Designing a nanobody against a bacterial cupin

The site on this bacterial cupin type-2 domain-containing protein posed a mixed chemical problem. Its surface combined many acidic side chains with arginines, aromatic rings and exposed backbone, so a binder had to cover nonpolar patches while replacing the hydrogen bonds that polar groups would otherwise make with water. All structures and binding effects described here were computed, and none was measured.

Target sequence: MDVVDVFEHRGEFFTVLQETTRSQTAVMTIAPGADAGPEERHEADQIIYVVEGEAAVRVGEKEHRARAGSLVTIAAGTRHHVRNTGRTPLFFVTVYAPPEY

Starting nanobody: QVQLVESGGGLVQPGGSLRLSCVASGFTISEYSTVILGWFRQAPGKEREGLSLIIIGRRETTSYSDSVKGRFTISRDNAKNTVYLQMNSLKPEDTAVYYCVAGLSRLGSSDFYWGQGTQVTVSS

Modelled complex:
């Protein structure tokens, strides 16, 4: 599908929405008091756009605060961790280049 | 319907070991483009923490939180639809409810499931 409504997927922990040979889009929703899973390294670059909520995003050794409207770039091979630091659901769009999942 | 049933929790002394099991039912891995199996935990008053995941997609990969890397080992037995967490060198800070999780994804749709949890208590 060339166009998707990300808000139809709010509440889903992880869903791949679109894919080409060069990129992959997904959404995540993380409950208050939870994280997106253990620290990871991806073979792809990853871009995160926070749609709703607040996050602590660790990229390498540095922790960043992100909220609605924040863009985060995570270069391929960089350790990272995302957790919900707010009292409401954290909803974000992520892009992997190339596809990871 | 998808069900996740954890077992193997209990009371253990510091330095001890436990093996958690999660029997999964109600799905077939090959029907999904990506399957996530693994473990989260939540200690009282703390955030829910992802510990270890097996991600089955383009390839199978395994990840671990730094807090447990080298001490905990995730594995699975396809024939029994079971995911294991071997926990060694346990510390009081490992005391928590441990949850099995399963994420079942196709392009454009997914479902994510949590078990009811099993208590692990590490104390003298």
């Amino acid at each position: 599908m060339d166009v998707v409504d990300v808000f139809e997927h709010r509440g889903e922990f992880f869903t791949v929405l679109q894919e080409t040979t060069r990129s992959q889009t997904a959404v995540m929703t993380i409950a208050p008091g939870a994280d997106a899973g253990p620290e990871e390294r991806h073979e792809a670059d990853q871009i995160i756009y926070v749609v709703e909520g607040e996050a602590a995003v660790r990229v390498g050794e540095k922790e960043h605060r992100a909220r609605a409207g924040s863009l985060v770039t995570i270069a391929a091979g960089t350790r990272h961790h995302v957790r919900n630091t707010g009292r409401t659901p954290l909803f974000f769009v992520t892009v992997y280049a190339p596809p990871e999942y | 319907q998808v069900q996740l049933v954890e077992s193997g929790g209990g009371l253990v002394q510091p330095g001890g070991s436990l093996r958690l099991s999660c029997v999964a039912s109600g799905f077939t891995i090959s029907e999904y483009s990506t399957v996530i199996l693994g473990w989260f935990r939540q200690a009282p008053g703390k955030e829910r923490e992802g510990l270890s995941l097996i991600i089955i997609g383009r390839r199978e990969t395994t990840s671990y939180s730094d807090s447990v890397k080298g001490r905990f080992t995730i594995s699975r037995d396809n024939a029994k639809n079971t995911v294991y967490l071997q926990m060694n060198s346990l510390k009081p800070e490992d005391t928590a409810v441990y949850y099995c999780v399963a994420g079942l994804s196709r392009l454009g749709s997914s479902d994510f499931y949590w078990g009811q949890g099993t208590q692990v208590t590490v104390s003298s």

Residues were numbered sequentially along each chain, without an antibody scheme. In the starting model, the binder's CDR3 lay along target residues F13 to Q18, its CDR2 reached target Y101 and several glutamates, and its framework met the target loop around D35. Each trial was compared with the parent, the best design up to that point, and only improvements were carried forward.

Trial 1, S110→N in CDR3, was predicted to be deleterious. The serine had rested against target T15 and hydrogen-bonded to both that residue and the backbone of target F14. With asparagine, no reliable binding pose emerged, perhaps because the longer amide could not reproduce the hydroxyl's geometry.

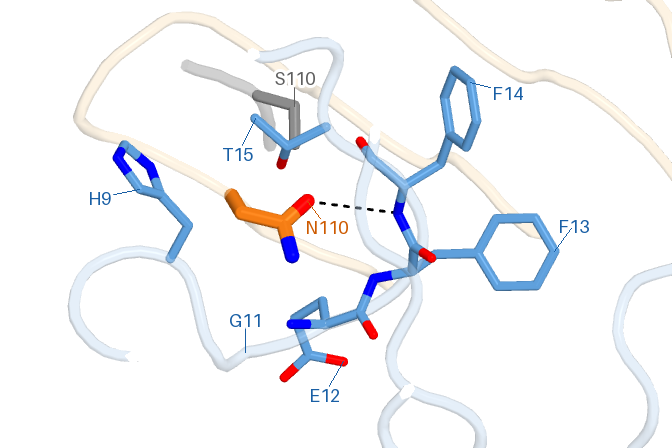
Binder S110→N, with the old side chain in gray, the new one in orange, and target residues including F14 and T15 in blue. Dashes in these pictures mark polar contacts in a single prediction; the description keeps to bonds found in a majority of the models.

In trial 2, R58→K in CDR2 was predicted to be neutral and was not kept. Lysine preserved the salt bridge to target E19 but gave up arginine's packing and backbone hydrogen bond with target Y101. The retained charge, along with shifts in contacts elsewhere, may have made up for that loss.

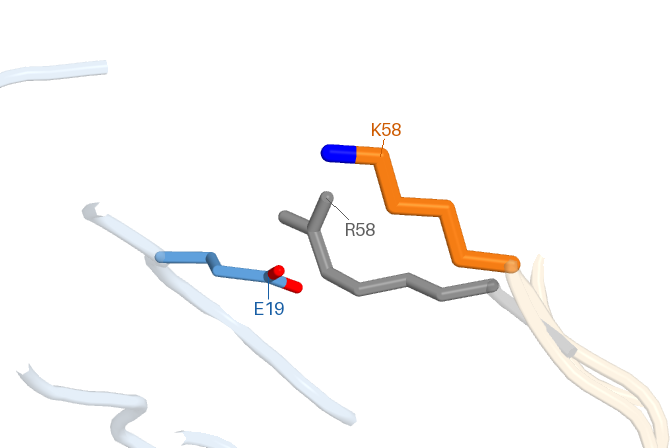
Binder R58→K beside target E19, with the parent laid onto the new pose.

Trial 3 paired S110→N with F112→M and was expected to reduce affinity. Binder F112 had leaned on target F13, but this variant could not be placed with confidence. Since asparagine alone had done likewise, methionine's effect remained unknown.

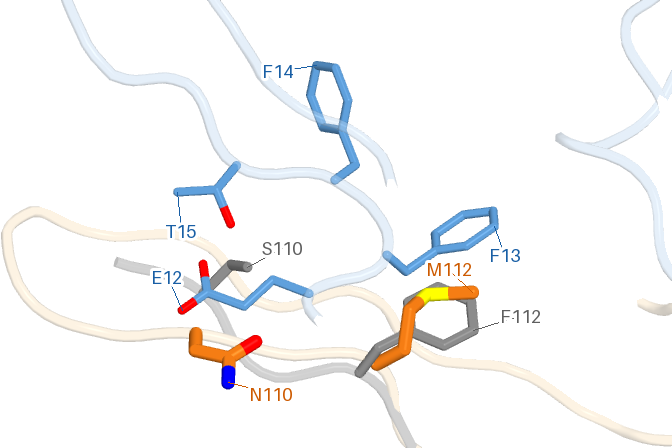
Binder S110→N and F112→M, laid onto the parent's pose near target E12 to T15.

S105→Q, in trial 4, was predicted to be beneficial. This CDR3 serine had only grazed target F14, whereas glutamine packed against it and hydrogen-bonded to the backbone of target F14 and V16. Its extra length probably brought a donor and an acceptor within reach of the strand. This variant became the parent.

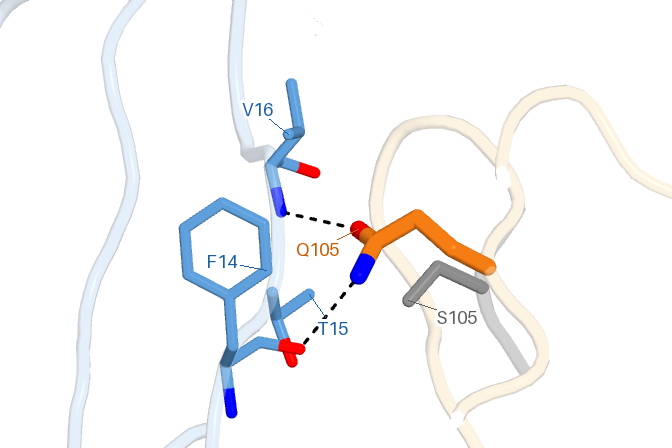
Binder S105→Q beside target F14, T15 and V16.

Trial 5 introduced R106→H in CDR3, which was expected to reduce affinity. Both side chains made only marginal contact with target V16, so the contacts did not explain the result.

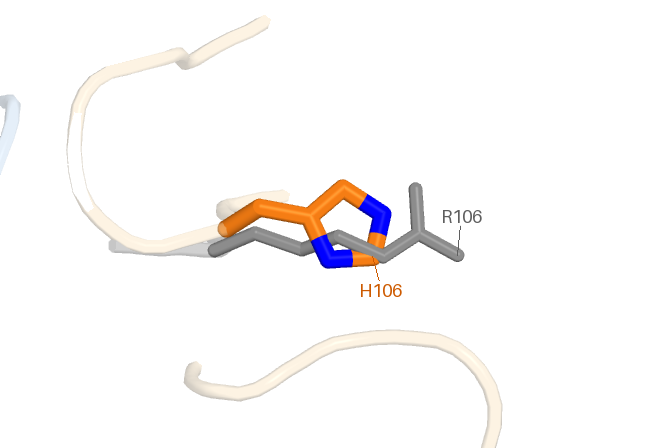
Binder R106→H, with no target residue close enough to draw.

In trial 6, S110→F was predicted to be strongly deleterious. The hydroxyl that had bonded to target F14 and T15 was gone, and no dependable pose remained. A phenyl ring could not replace those bonds and probably crowded the strand.

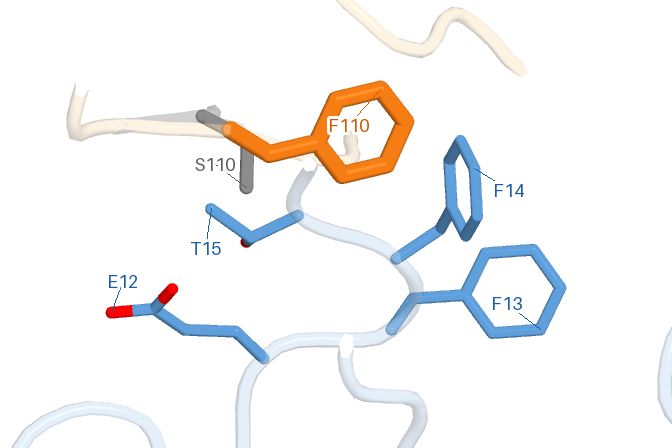
Binder S110→F, laid onto the parent's pose near target E12 to T15.

Trial 7, F112→L, was expected to lower affinity. Leucine still packed against target F13, though a backbone hydrogen bond from binder D66 to target E39 disappeared. In this parent, the flat aromatic ring may have matched F13 better than a branched side chain did.

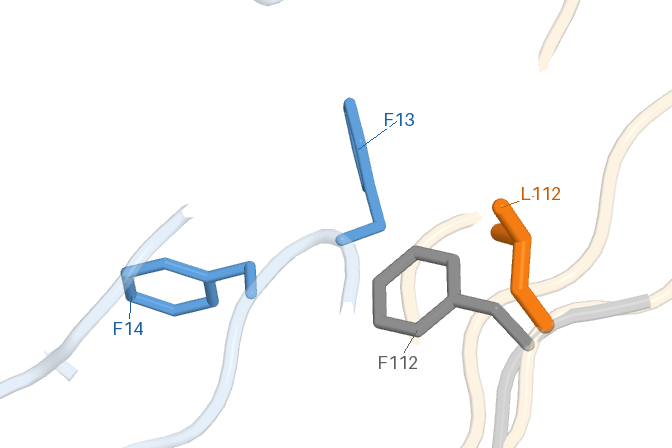
Binder F112→L beside target F13 and F14.

R106→F, in trial 8, was predicted to be deleterious. Like arginine, phenylalanine scarcely reached target V16. Both replacements at this position removed a positive charge near an acidic target, a possible cause that the contacts could not confirm.

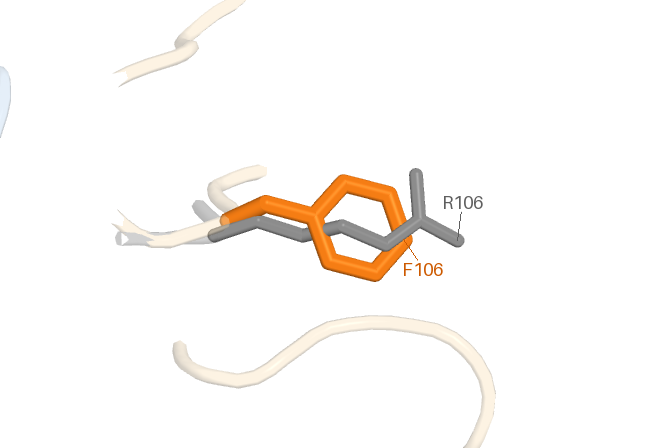
Binder R106→F, with no target residue near enough to show.

Trial 9 made R58→P and was expected to reduce affinity sharply. Arginine had formed a salt bridge with target E19, packed against target P99 and Y101, and bonded to the latter's backbone. Proline left the pose uncertain, plausibly because it lacked the charge and reach that lysine had retained and also constrained the loop.

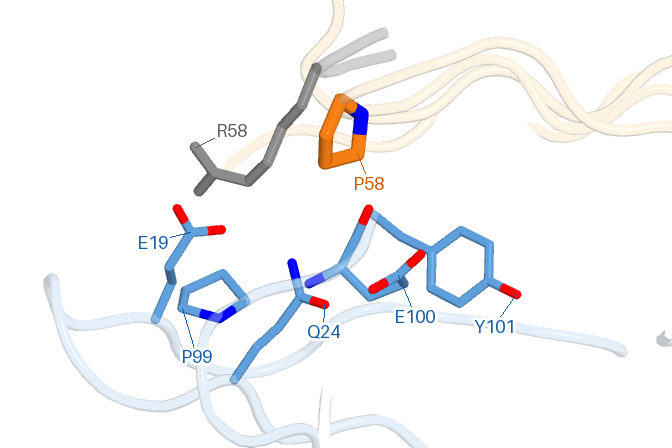
Binder R58→P among target residues including E19, P99 and Y101.

In trial 10, T34→A in CDR1 was predicted to be highly deleterious. Threonine had merely brushed target Y101, and alanine made no consistent contact, while binder D66 lost its packing and hydrogen bond with target E39. So light a contact hardly explained the penalty, although bulk here may have supported neighboring loops.

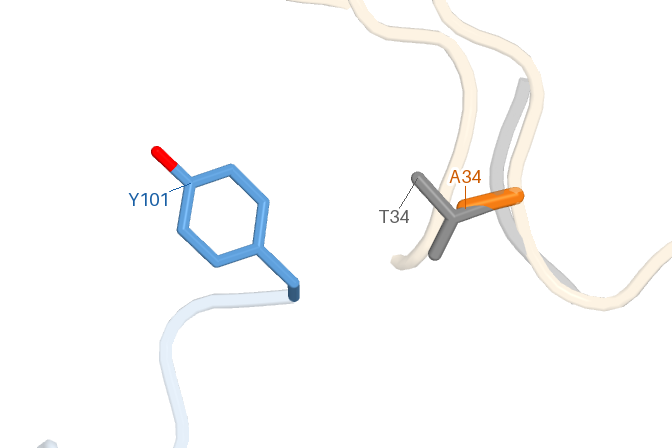
Binder T34→A beside target Y101.

For S110→R, in trial 11, a large loss of affinity was expected. Serine's bonds to target F14 and T15 gave way to an unresolved pose, suggesting that hydrogen-bonding ability was insufficient in so large a side chain.

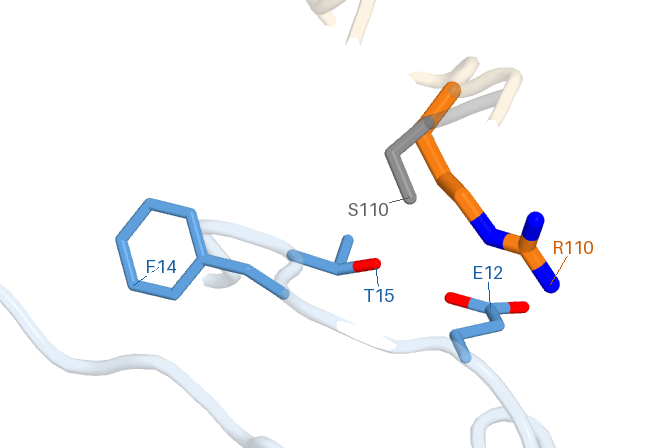
Binder S110→R, laid onto the parent's pose near target E12, F14 and T15.

Trial 12, S109→K in CDR3, was expected to enhance affinity greatly. Serine had skimmed target T15 and V16, and lysine only skimmed target E12, but the surrounding interface shifted. Binder I36 gained packing against target F13, and binder G108 and S110 gained backbone hydrogen bonds to target H9 and E12, respectively, while binder R58 and Q105 each lost a hydrogen bond. Attraction to nearby glutamates may have repositioned the loop. K109 joined Q105 in the parent.

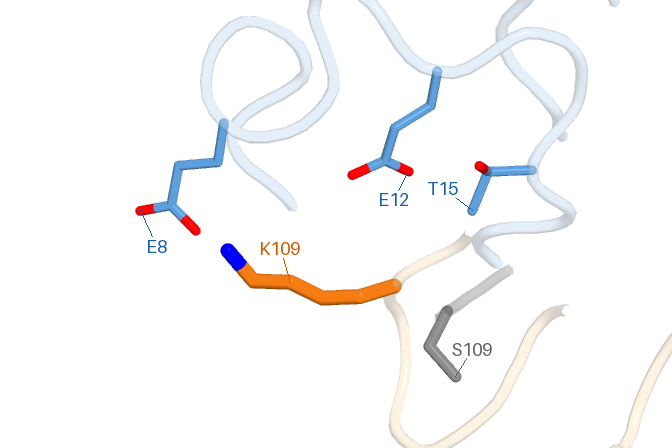
Binder S109→K near target E8, E12 and T15.

Trial 13 combined R58→S with S110→G and was predicted to be strongly deleterious. Binder position 58 lost its salt bridge to target E19 and its packing, and glycine made none of the bonds from binder S110 to target E12, F14 and T15. Either mutation could have dominated.

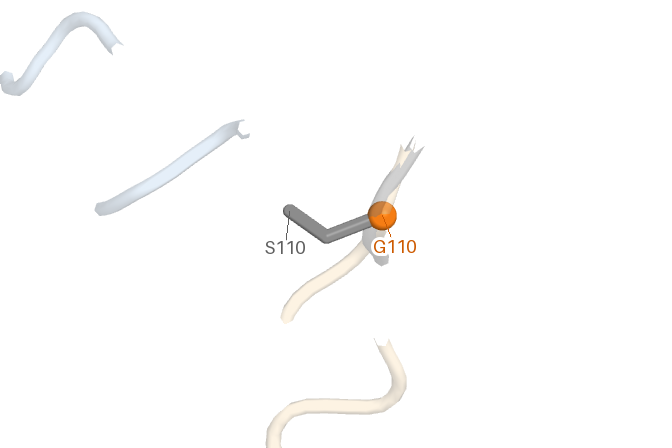
Binder S110→G, with the parent laid onto the new pose and no target residue close enough to draw.

In trial 14, S110→A was expected to reduce affinity greatly. Alanine packed against target T15 but made none of serine's hydrogen bonds. Because this mutation removed only the hydroxyl, it suggested that small size alone did not satisfy the position.

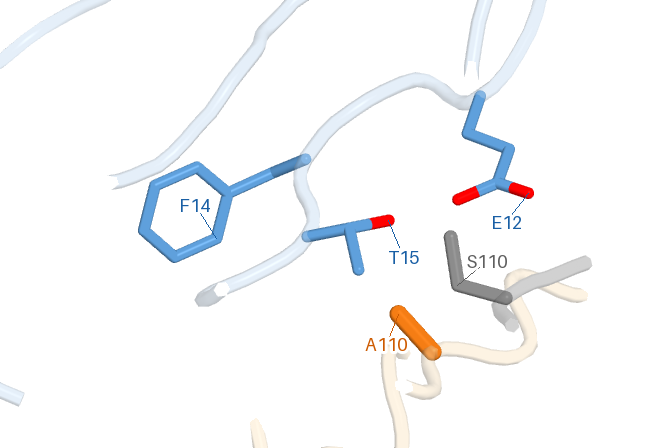
Binder S110→A beside target E12, F14 and T15.

I55→L in CDR2, the mutation of trial 15, was predicted to be highly deleterious. Both isomers packed against target Y101, yet other contacts rearranged, with binder I36 losing its packing on target F13 and binder Y64 its hydrogen bond to target R79. Moving the side chain's branch point may have altered how the nanobody sat.

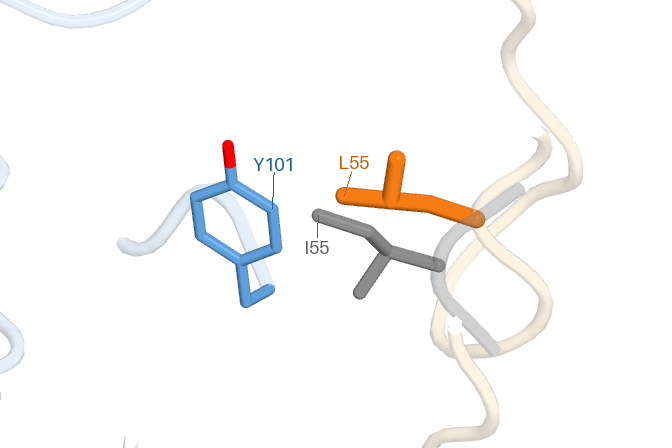
Binder I55→L beside target Y101.

Trial 16 joined T34→I with F112→S, a pair predicted to be beneficial. Where threonine had lightly touched target F14 and V16, isoleucine packed against both and against target Y101. Serine gave up most of the contact with target F13, and binder K109 gained a hydrogen bond to the backbone of target E8. Better filling of the nonpolar patch was a plausible cause, but neither mutation was tested alone. Both entered the parent.

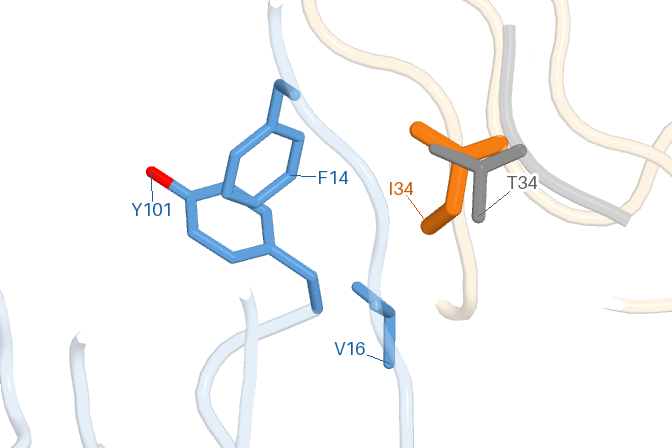
Binder T34→I among target F14, V16 and Y101.

In trial 17, I36→T with S110→I was expected to reduce affinity severely. Binder I36, in CDR1, had covered target F13 and F14, and S110 had supplied hydrogen bonds nearby. No trustworthy pose was found, and the two effects could not be separated.

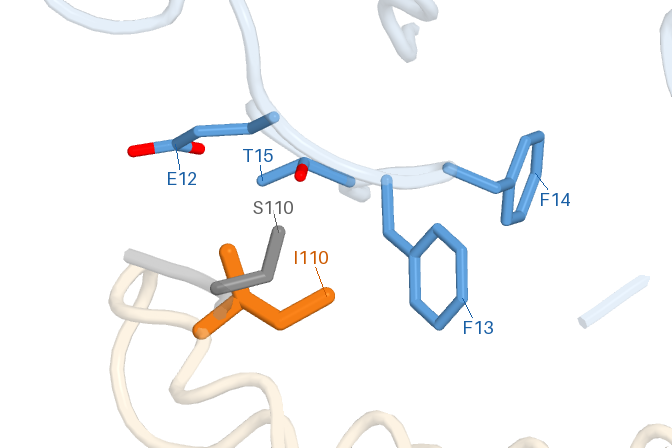
Binder S110→I near target E12 to T15.

Trial 18, L53→G with S110→R, was predicted to be strongly deleterious. Glycine removed the CDR2 side chain that had rested on target P38, and the complex could not be modelled reliably. Arginine alone had done the same in an earlier parent, so little could be inferred about L53.

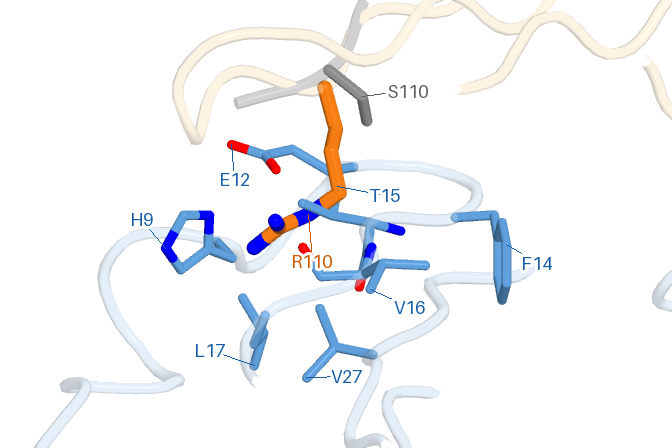
Binder S110→R, laid onto the parent's pose among target residues including E12, F14 and T15.

With K109→Y, in trial 19, affinity was expected to fall steeply. Lysine had bonded to the backbone of target E8 and packed against target H9, whereas tyrosine only grazed target T15, and binder I34 and I36 lost some packing. As with the comparison to serine, this pointed to a preference for a long, positively charged side chain.

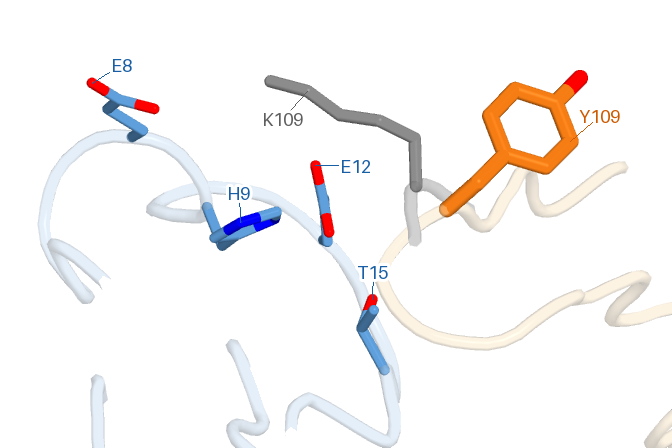
Binder K109→Y near target E8, H9, E12 and T15.

The best design carried T34→I, S105→Q, S109→K and F112→S. Its interface was modelled with confidence, and together these mutations were expected to enhance affinity greatly over the start.

Final nanobody: QVQLVESGGGLVQPGGSLRLSCVASGFTISEYSIVILGWFRQAPGKEREGLSLIIIGRRETTSYSDSVKGRFTISRDNAKNTVYLQMNSLKPEDTAVYYCVAGLQRLGKSDSYWGQGTQVTVSS

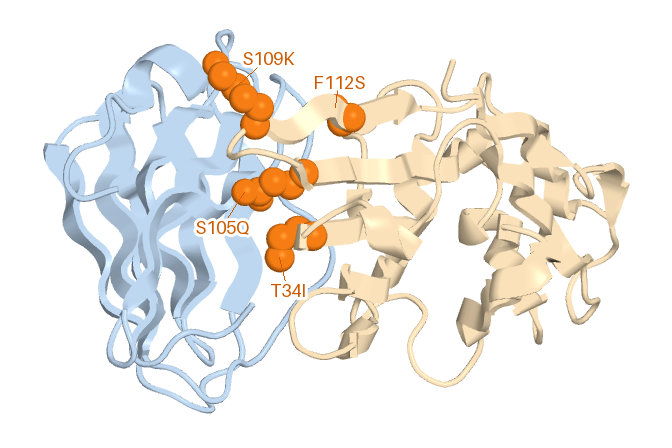
The final complex, with the target in pale blue, the binder in pale orange, and side chains that differ from the start as orange spheres.

Overall, the predictions favored a CDR3 that hydrogen-bonded to the target's backbone: glutamine at 105 reaching target V16, lysine at 109 reaching target E8, and serine at 110 engaging target F14 and the adjacent T15. Beside these, they favored isoleucines at binder positions 34, 36 and 55 over the patch formed by target F13, F14, V16 and Y101, and a positive side chain at 58 facing target E19. Framework contacts from binder E47, R48 and D66 were present in the final model but went untested, and serine at 112 was accepted in the company of I34.

The predictions disfavored every tested variant that replaced binder S110, whether with something larger or smaller. They also argued against removing the binder's positive charge at 58, 106 or 109, shrinking its residue 34, or exchanging I55 even for leucine.